# Designing a minibinder for a Strongyloidea WD40 protein

A tryptophan, bearing the largest aromatic side chain, sits on a strand near the start of our target, an ANAPC4_WD40 domain-containing protein from Strongyloidea. The sequence shown may be just one domain.

Target: MEKIFAWSPCSGWLCLASQVQAAVQINFFTHKGARLESVVVQRKGTVSTLAWHPSSVIVIVGWSEGLLTAISPEKNEEITVEEELKSNVKFLLFSDDGKCLWAVLEDGNCNLYSFTTNNSMEKIGQANVGDNPTAFCKRLNL

Starting binder, 86 residues: GEEEEEERLAASFSSDEVLSAAGIDPEEVSEEEEEDILLAFAALLQAKHPSIKDGKDFEAQRELVIKKIAKSKILEKLEEFIEKLQ

Computed backbone of the complex, before any changes:
């Protein structure tokens, strides 16, 4: 079973999403490679992409079912950011300063979210980039 | 134009692609071995394209993970794969 993983640029922690039977299990490894046993997230669905915040220990999980969740493994918290996207979340990309997140969907729609000081995300924009989400993200210097 | 679609957009990686690049069948490794290989890939990628500040903790992470797989052609193949991502 293919696994999806991402590496935190500020903490060195790794997030690994694995399919375990009918659910995805999301595990974390510290910067020294040790599995963090106290934080395990399990949820039905399929993880298509992950993106770590560039300067905080927070990872955003993009689900094929059109769900976005945020996990703060240091706090052992998971919240739902977005739950009614109409398409698979193909890419997640933070701005370099961590204030914005682009969610690029398989159907060509692209949502822009802002991060606030309360670790909440608000959708602040939307665009349809058609068949060329890569070129759209290049125009944004991401 | 250019078909660089430039993987810079990917914030995450597929284990099957990394294992295939290392010449490893995903079905023939234990989960622990797979995790070690994925951690080594992340450490090698960081060393070539640091997107975070260097620090003692990150350097120690790289040494520990790479040491676990240092005796094989795996590291060379992972480095070649990373060069192709450029």
């Amino acid at each position: 079973m293919e696994k999806i993983f991402a590496w935190s640029p500020c903490s060195g922690w790794l997030c690994l999403a694995s399919q375990v039977q009918a659910a995805v299990q999301i595990n974390f490894f510290t910067h020294k490679g040790a599995r963090l046993e106290s934080v395990v997230v399990q949820r039905k669905g399929t993880v298509s992409t992950l993106a770590w915040h560039p300067s905080s220990v927070i990872v955003i999980v993009g689900w094929s079912e059109g769900l976005l969740t945020a996990i703060s493994p240091e706090k052992n918290e998971e919240i739902t950011v977005e739950e009614e996207l109409k398409s698979n979340v193909k890419f997640l990309l933070f701005s370099d300063d961590g204030k914005c997140l682009w969610a690029v969907l398989e159907d060509g729609n692209c949502n822009l979210y802002s991060f606030t000081t309360n670790n909440s995300m608000e959708k602040i924009g939307q665009a349809n980039v058609g068949d060329n989400p890569t070129a759209f993200c290049k125009r944004l210097n991401l | 134009g250019e078909e660089e679609e430039e993987e810079r957009l990917a914030a995450s990686f597929s284990s099957d692609e990394v294992l295939s690049a290392a010449g490893i069948d995903p079905e023939e490794v234990s989960e622990e071995e797979e995790e070690d290989i994925l951690l080594a890939f992340a450490a090698l990628l960081q060393a070539k394209h640091p997107s975070i500040k260097d620090g003692k903790d990150f350097e120690a992470q790289r040494e520990l993970v790479i040491k676990k797989i240092a005796k094989s052609k795996i590291l060379e193949k992972l480095e070649e794969f990373i060069e192709k991502l450029q």

All structures and binding effects here are computed, and none is an experimental measurement. Each trial mutates the parent, meaning the best binder so far, and is compared with it. The starting binder has no reliable predicted placement on the target.

## Trial 1: S15K

What does a long, positive side chain do in the binder's first helix, where Ser15 has no established partner?

Result: S15K is predicted to be harmful and is dropped. The binder still has no dependable pose, so contacts cannot explain why.

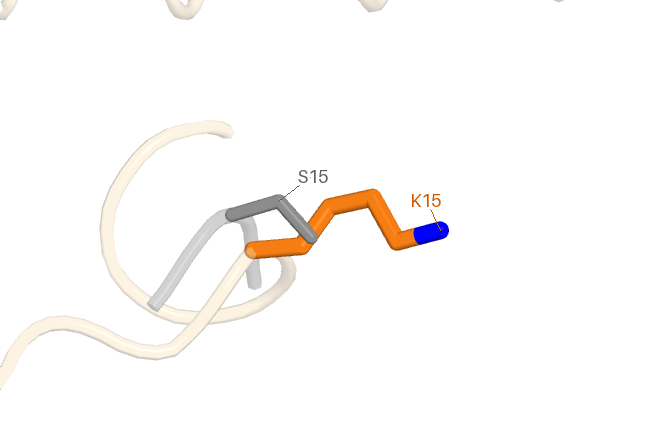
S15K, with the old side chain gray and the new one orange; target residues, blue in these close-ups, are too distant to appear here. Only one of the repeated predictions is pictured each time, with dashes for its possible hydrogen bonds; the discussion ignores those that don't recur across predictions.

## Trial 2: E34D + F58W

What follows from shortening the binder's Glu34 in helix 2 and enlarging its Phe58 in helix 3? Neither has known contacts yet.

Result: The pair is predicted to diminish binding and is discarded. Placement stays uncertain, and neither mutation can be singled out.

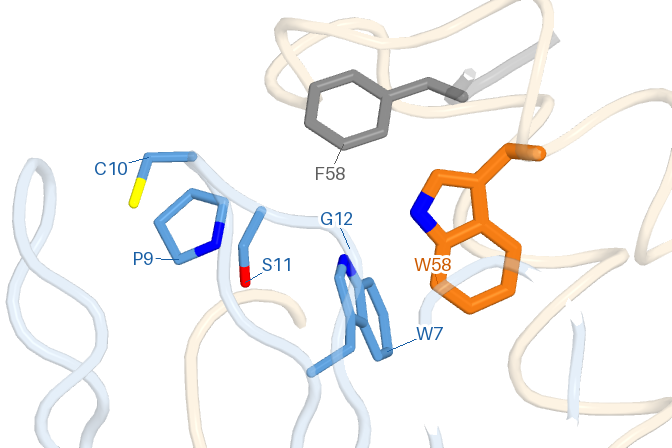
F58W with target Trp7, Pro9, Cys10, Ser11 and Gly12.

## Trial 3: D16K

Does reversing a charge in helix 1 matter? The binder's Asp16 has no assigned partner.

Result: The reversal is predicted to be harmful, so Asp16 stays. No trustworthy pose emerges to suggest a cause.

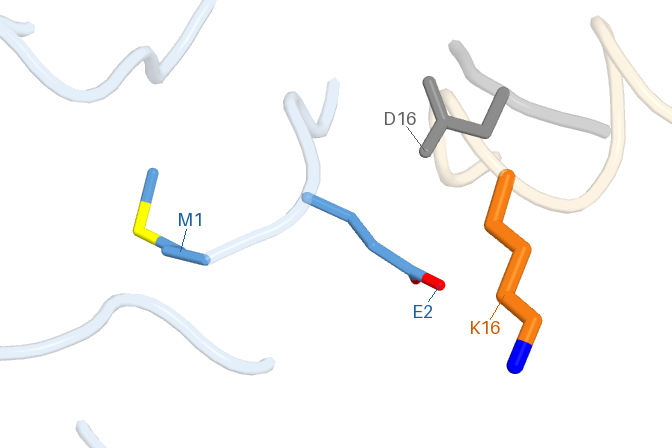
D16K with target Met1 and Glu2.

## Trial 4: D16S

What if the same aspartate becomes a small, neutral serine?

Result: D16S is predicted to be harmless but brings no gain, and the parent stands. The pose remains unresolved. Losing the acid seems more tolerable here than adding lysine.

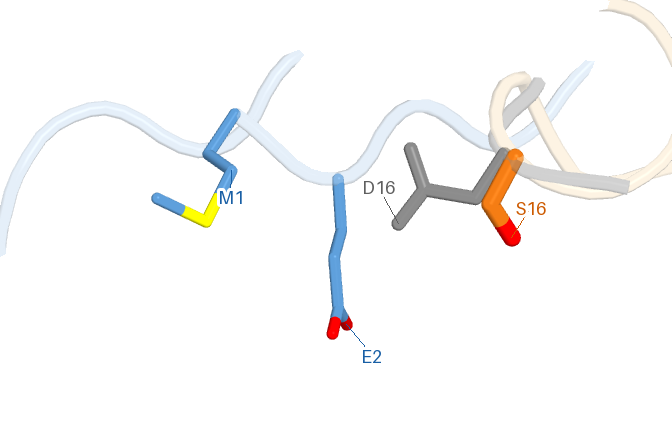
D16S with target Met1 and Glu2.

## Trial 5: E4F + R8Y + S15R + D16Q

How does the binder respond to two aromatic rings in its opening loop, plus arginine and glutamine in helix 1? None of the replaced residues has defined contacts.

Result: Together these are predicted to diminish binding, and they are rejected. Without a reliable pose, the reason is unknown.

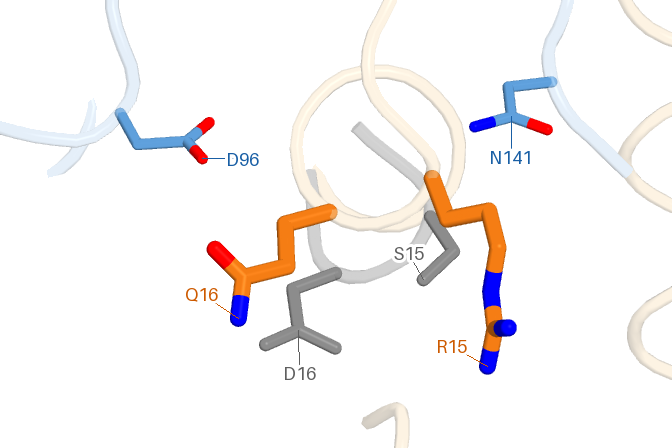
S15R and D16Q with target Asp96 and Asn141.

## Trial 6: S12V

What happens when Ser12, a polar residue with no established partner in the binder's opening loop, becomes a branched hydrophobe?

Result: S12V is predicted to boost binding and enters the parent. A credible pose appears, with Val12 against target Ile4 and Leu50. Valine probably covers these greasy strand residues as serine cannot, and its branched shape suits an extended backbone.

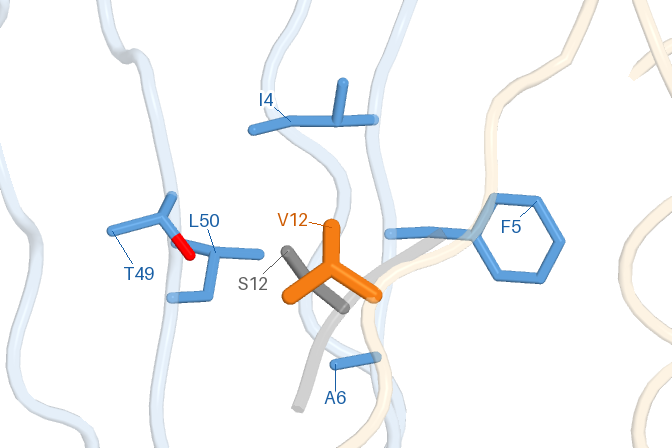
S12V with target Ile4, Phe5, Ala6, Thr49 and Leu50.

## Trial 7: V12M + S14N

Is there room for larger side chains in this loop? Binder Val12 rests on target Ile4 and Leu50, while binder Ser14 hydrogen bonds to target Glu2.

Result: The pair is predicted to be very harmful and is dropped. The binder loses its defined position. Flexible methionine may fit less snugly than valine, though asparagine could equally be responsible.

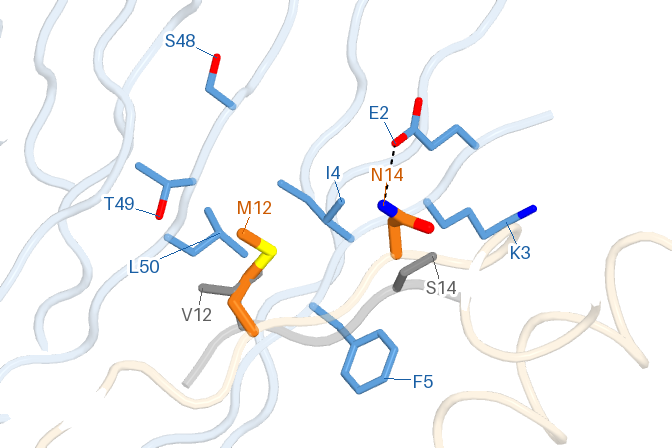
V12M and S14N with nearby target residues, including Glu2, Ile4 and Leu50.

## Trial 8: L45I + I52M

What does reshaping two hydrophobes do? Binder Leu45 in helix 2 lies against target Trp7, and binder Ile52, in the following loop, grazes target Pro9, Cys10 and Gly12.

Result: These mutations are predicted to be helpful, and both carry forward. Ile45 keeps the tryptophan contact, Met52 only brushes target Pro9, and binder Phe41 now also meets Trp7. Better packing around that ring may explain the joint gain.

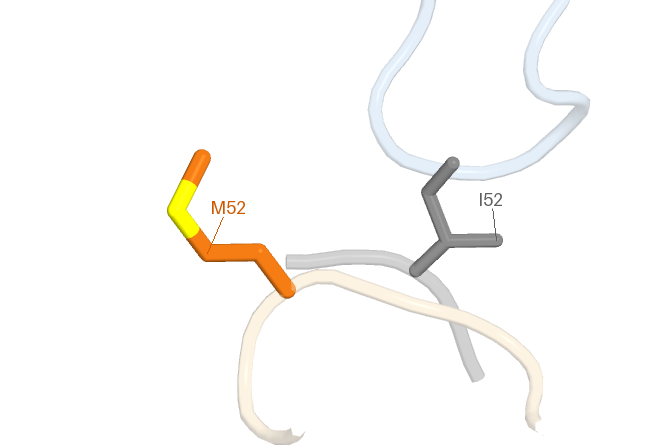
I52M, with no target residue near enough to show.

## Trial 9: A11G

Does one methyl group matter at binder Ala11, a loop residue that only skims target Phe5 and Ala6?

Result: Removing it is predicted to boost binding, so Gly11 stays. Local contact remains faint, but binder Glu5 forms a salt bridge with target Lys138, and binder Glu6 reaches target Lys90 and Phe91. Glycine's backbone freedom may let the loop settle against these residues.

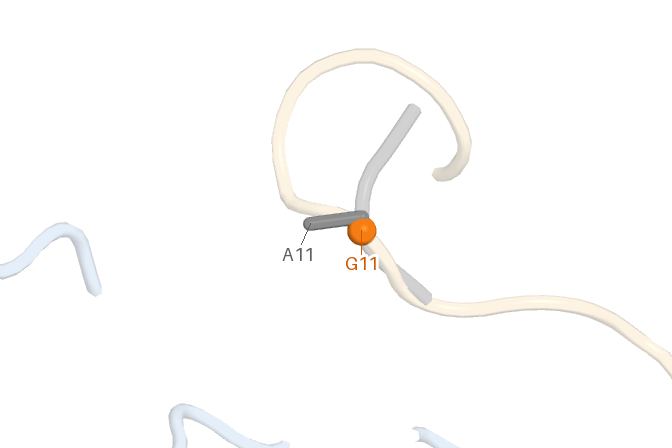
A11G, with no target residue in drawing range.

## Trial 10: L38V

What comes of shortening binder Leu38, which rests on target Phe5 from helix 2?

Result: L38V is predicted to be harmful, and leucine is retained. Val38 still touches Phe5, and binder Gln46 gains target Gly12, but binder Glu5 and Glu6 lose the contacts just described. A shorter side chain may shift how the whole binder sits; valine also favors helices less than leucine does.

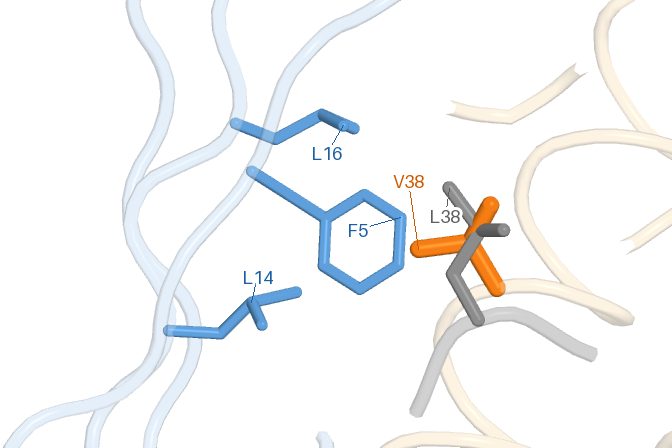
L38V with target Phe5, Leu14 and Leu16.

## Trial 11: V12A + F41M

How do a smaller loop residue and a ringless helix residue fare together? Binder Val12 covers target Ile4 and Leu50, and binder Phe41 contacts target Phe5 and Trp7.

Result: The combination is predicted to diminish binding sharply and is discarded. No reliable pose survives. Weakening two hydrophobic patches at once is a plausible cause, though their shares cannot be separated.

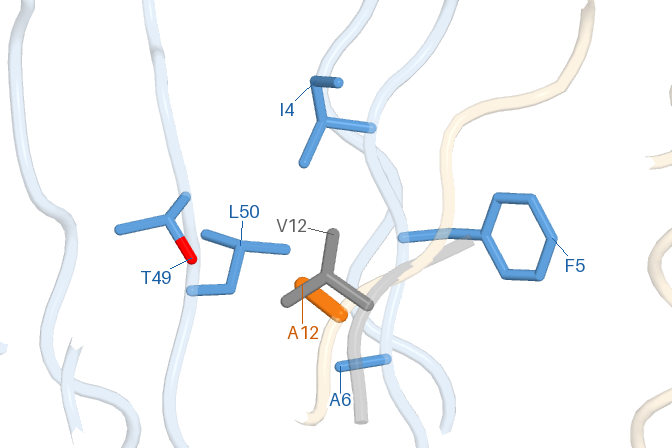
V12A with target Ile4, Phe5, Ala6, Thr49 and Leu50.

## Trial 12: F13I

What does an aliphatic side chain do in place of binder Phe13? This loop residue makes a backbone hydrogen bond with target Phe5 and lies against both Phe5 and Trp7.

Result: This single mutation is predicted to be severely harmful, so Phe13 remains. The model can no longer place the binder with confidence. Hydrophobicity alone seems insufficient: a broad aromatic face probably fits the target's two rings better.

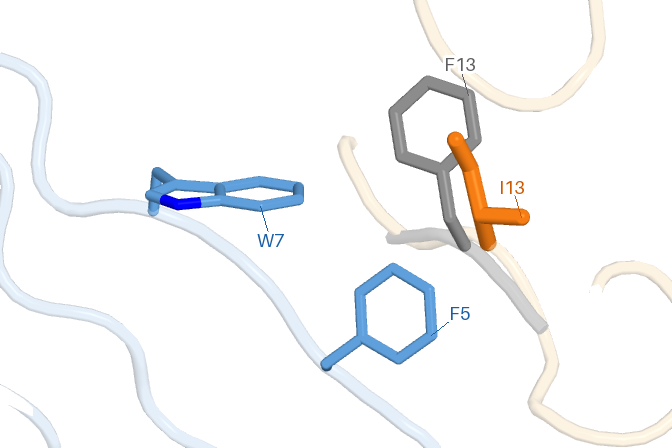
F13I with target Phe5 and Trp7.

## Trial 13: A10I + E35H + L38A + Q46N

What happens when one loop residue and three in helix 2 change together? Binder Ala10 lightly touches target Leu50 and Phe91 through Leu93. Binder Glu35 meets target Phe29 and forms a salt bridge with Arg35, while binder Leu38 and Gln46 contact target Phe5 and Trp7, respectively.

Result: The set is predicted to diminish binding greatly and is rejected. The pose becomes unreliable. Trimming position 38 again is one suspect, alongside removal of the acid, but none is isolated.

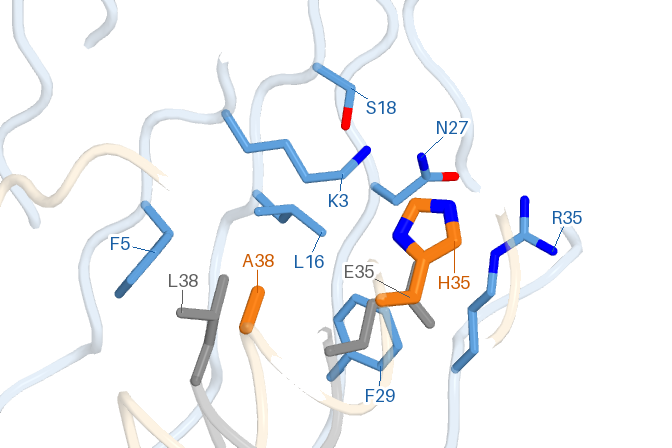
E35H and L38A with nearby target residues, including Phe5, Phe29 and Arg35.

## Trial 14: E34D + D57S

What is the effect of shortening one acid and removing another? Binder Glu34 forms a salt bridge with target Lys3, while binder Asp57 in helix 3 has no persistent partner.

Result: The pair is predicted to be very harmful, and the parent is kept. Asp34 preserves the salt bridge, Ser57 brushes target His31, and binder Leu39 loses target Leu14. These modest shifts do not readily explain so large a loss.

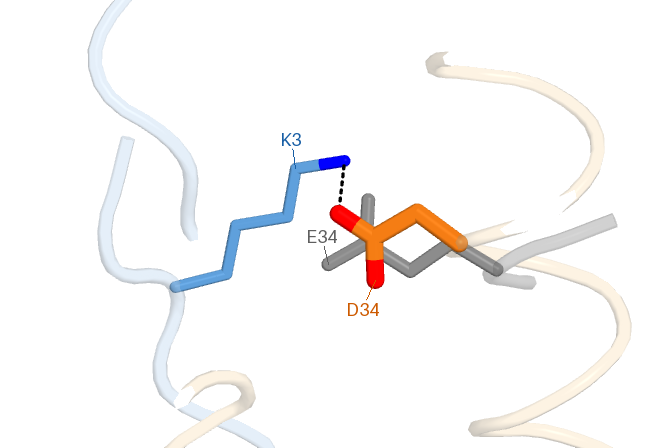
E34D with target Lys3.

## Trial 15: A10Q + D16S + H49D + K53P

How do three loop mutations and one in helix 1 combine? Binder Ala10 grazes target Leu50 and Phe91 through Leu93, binder Asp16 skims target Met1, and binder His49 and Lys53 make no lasting contact.

Result: The group is predicted to be helpful and becomes the new parent. Gln10 hydrogen bonds to target Thr49 and the Leu92 backbone while resting on Phe91. Pro53 meets target Cys10; Ser16 and Asp49 show no stable contacts here.

Elsewhere, binder Met52 settles on target Trp7 and Pro9, and binder Leu9 gains target Thr134. Binder Glu6 loses Thr134, and binder Phe41 leaves Trp7. Glutamine's polar reach and proline's rigidity may both contribute, but this trial cannot divide the credit.

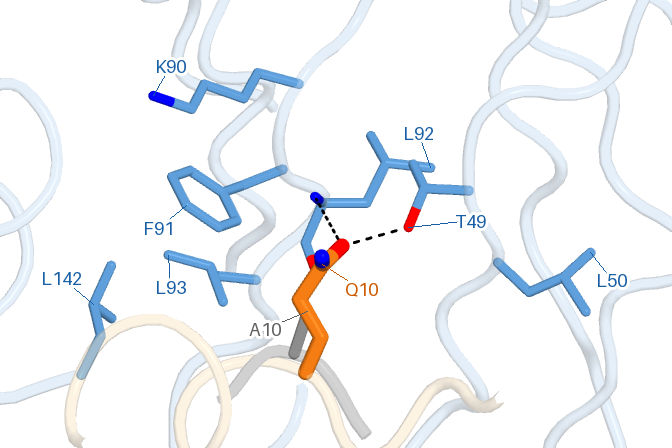
A10Q with nearby target residues, including Thr49, Phe91 and Leu92.

## Trial 16: E63Q + E79K

Do charges away from the interface matter? Neither binder Glu63 in helix 3 nor Glu79 in helix 4 consistently touches the target.

Result: The two are predicted to boost binding and are carried forward. Neither new residue makes a lasting contact, leaving the gain unexplained by the interface. Reducing the binder's net negative charge is one possible cause.

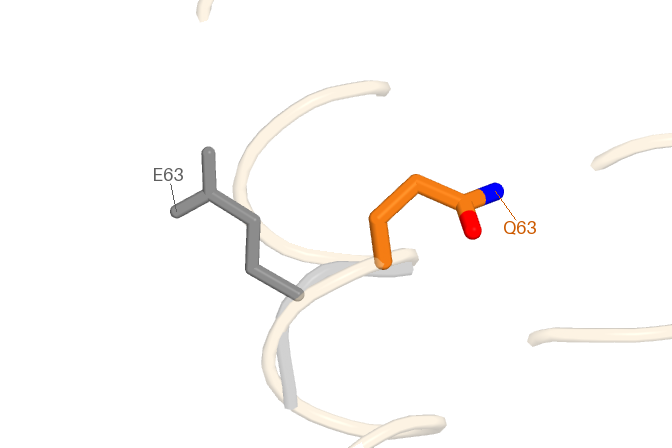
E63Q, with no target residue close enough to appear.

## Trial 17: P53K

What if binder Pro53, which leans on target Cys10, returns to lysine?

Result: The reversion is predicted to be harmful, so proline stays. Lys53 still touches Cys10 and binder Phe41 regains target Trp7, but binder Met52 loses Trp7 and binder Glu6 loses its salt bridge to target Lys90. Proline probably helps by holding the loop in shape.

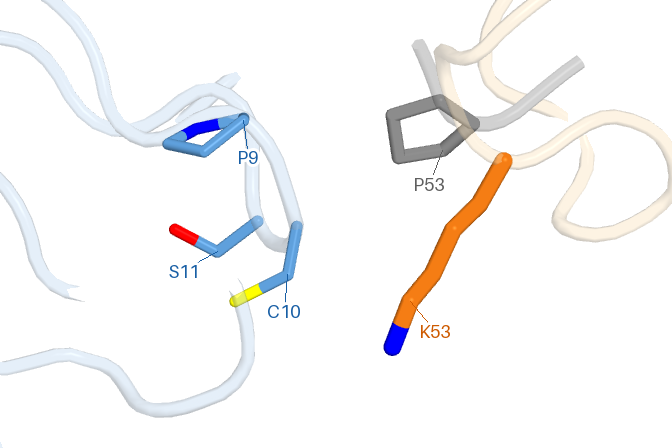
P53K with target Pro9, Cys10 and Ser11.

## Trial 18: E6I + F13W + E35L + L39K

What follows when two acids become hydrophobes, a ring grows and a leucine becomes charged? Binder Glu6 and Glu35 form salt bridges with target Lys90 and Arg35. Binder Phe13 lies against target Phe5 and Trp7, and binder Leu39 touches target Leu14, Phe29 and Gly33.

Result: Overall the set is predicted to be harmless, with no advantage, and it is not adopted. Trp13 keeps phenylalanine's contacts, consistent with an aromatic preference. Ile6 rests on target Phe91, Cys137 and Lys138, while binder Glu3 takes over the Lys90 salt bridge. Leu35 touches target Phe29 without a salt bridge, and Lys39 gives up target Leu14 but hydrogen bonds to the Gly33 backbone.

Binder Gln10 also gains a bond to the target Leu50 backbone, while binder Val12 loses Leu50 and binder Ser15 loses a bond to the target Lys3 backbone. Gains and losses may cancel.

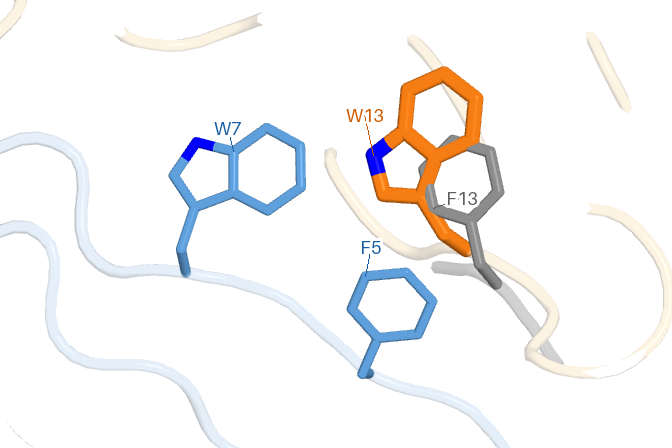
F13W with target Phe5 and Trp7.

## The final design

The best design comes from trial 16 and carries A10Q + A11G + S12V + D16S + L45I + H49D + I52M + K53P + E63Q + E79K. It has a confidently modelled interface and is predicted to bind far better than the start.

Final binder: GEEEEEERLQGVFSSSEVLSAAGIDPEEVSEEEEEDILLAFAALIQAKDPSMPDGKDFEAQRQLVIKKIAKSKILEKLKEFIEKLQ

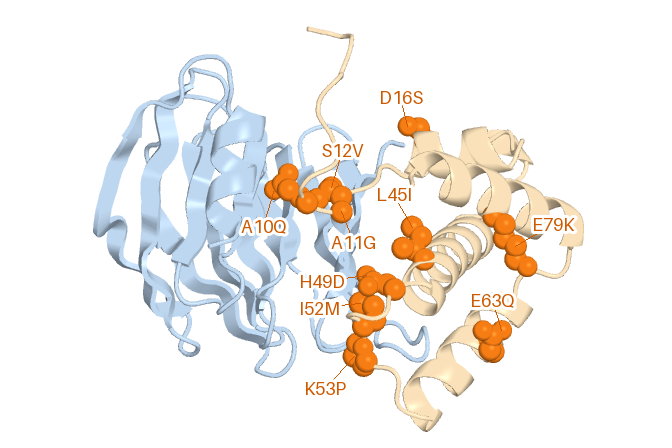
The final complex, with the target pale blue, the binder pale orange and side chains that differ from the start as orange spheres.

## What this target wants

The predictions favor hydrophobic cover for target Phe5 and Trp7. An aromatic residue at binder position 13 contacts both and pairs its backbone with the target strand. Binder Val18, Leu38 and Phe41 surround Phe5, while binder Ala42, Ile45, Gln46 and Met52 gather at Trp7. Nearby, valine at binder position 12 suits target Ile4 and Leu50.

Loop shape appears to matter too, with glycine favored at binder position 11 and proline at 53. Around the core, binder Gln10 hydrogen bonds to target Thr49 and the Lys90 and Leu92 backbones, and binder Asp57, Phe58 and Gln61 meet target His31. Binder Glu6, Glu34 and Glu35 pair with target Lys90, Lys3 and Arg35, although those at 6 and 35 appear replaceable alongside other changes.

In the binder, the predictions argue against isoleucine at 13, valine at 38, and serine at 12 or lysine at 53. Replacing Val12 with alanine or methionine, or shortening Glu34, also warrants caution, though these were tested only with other mutations.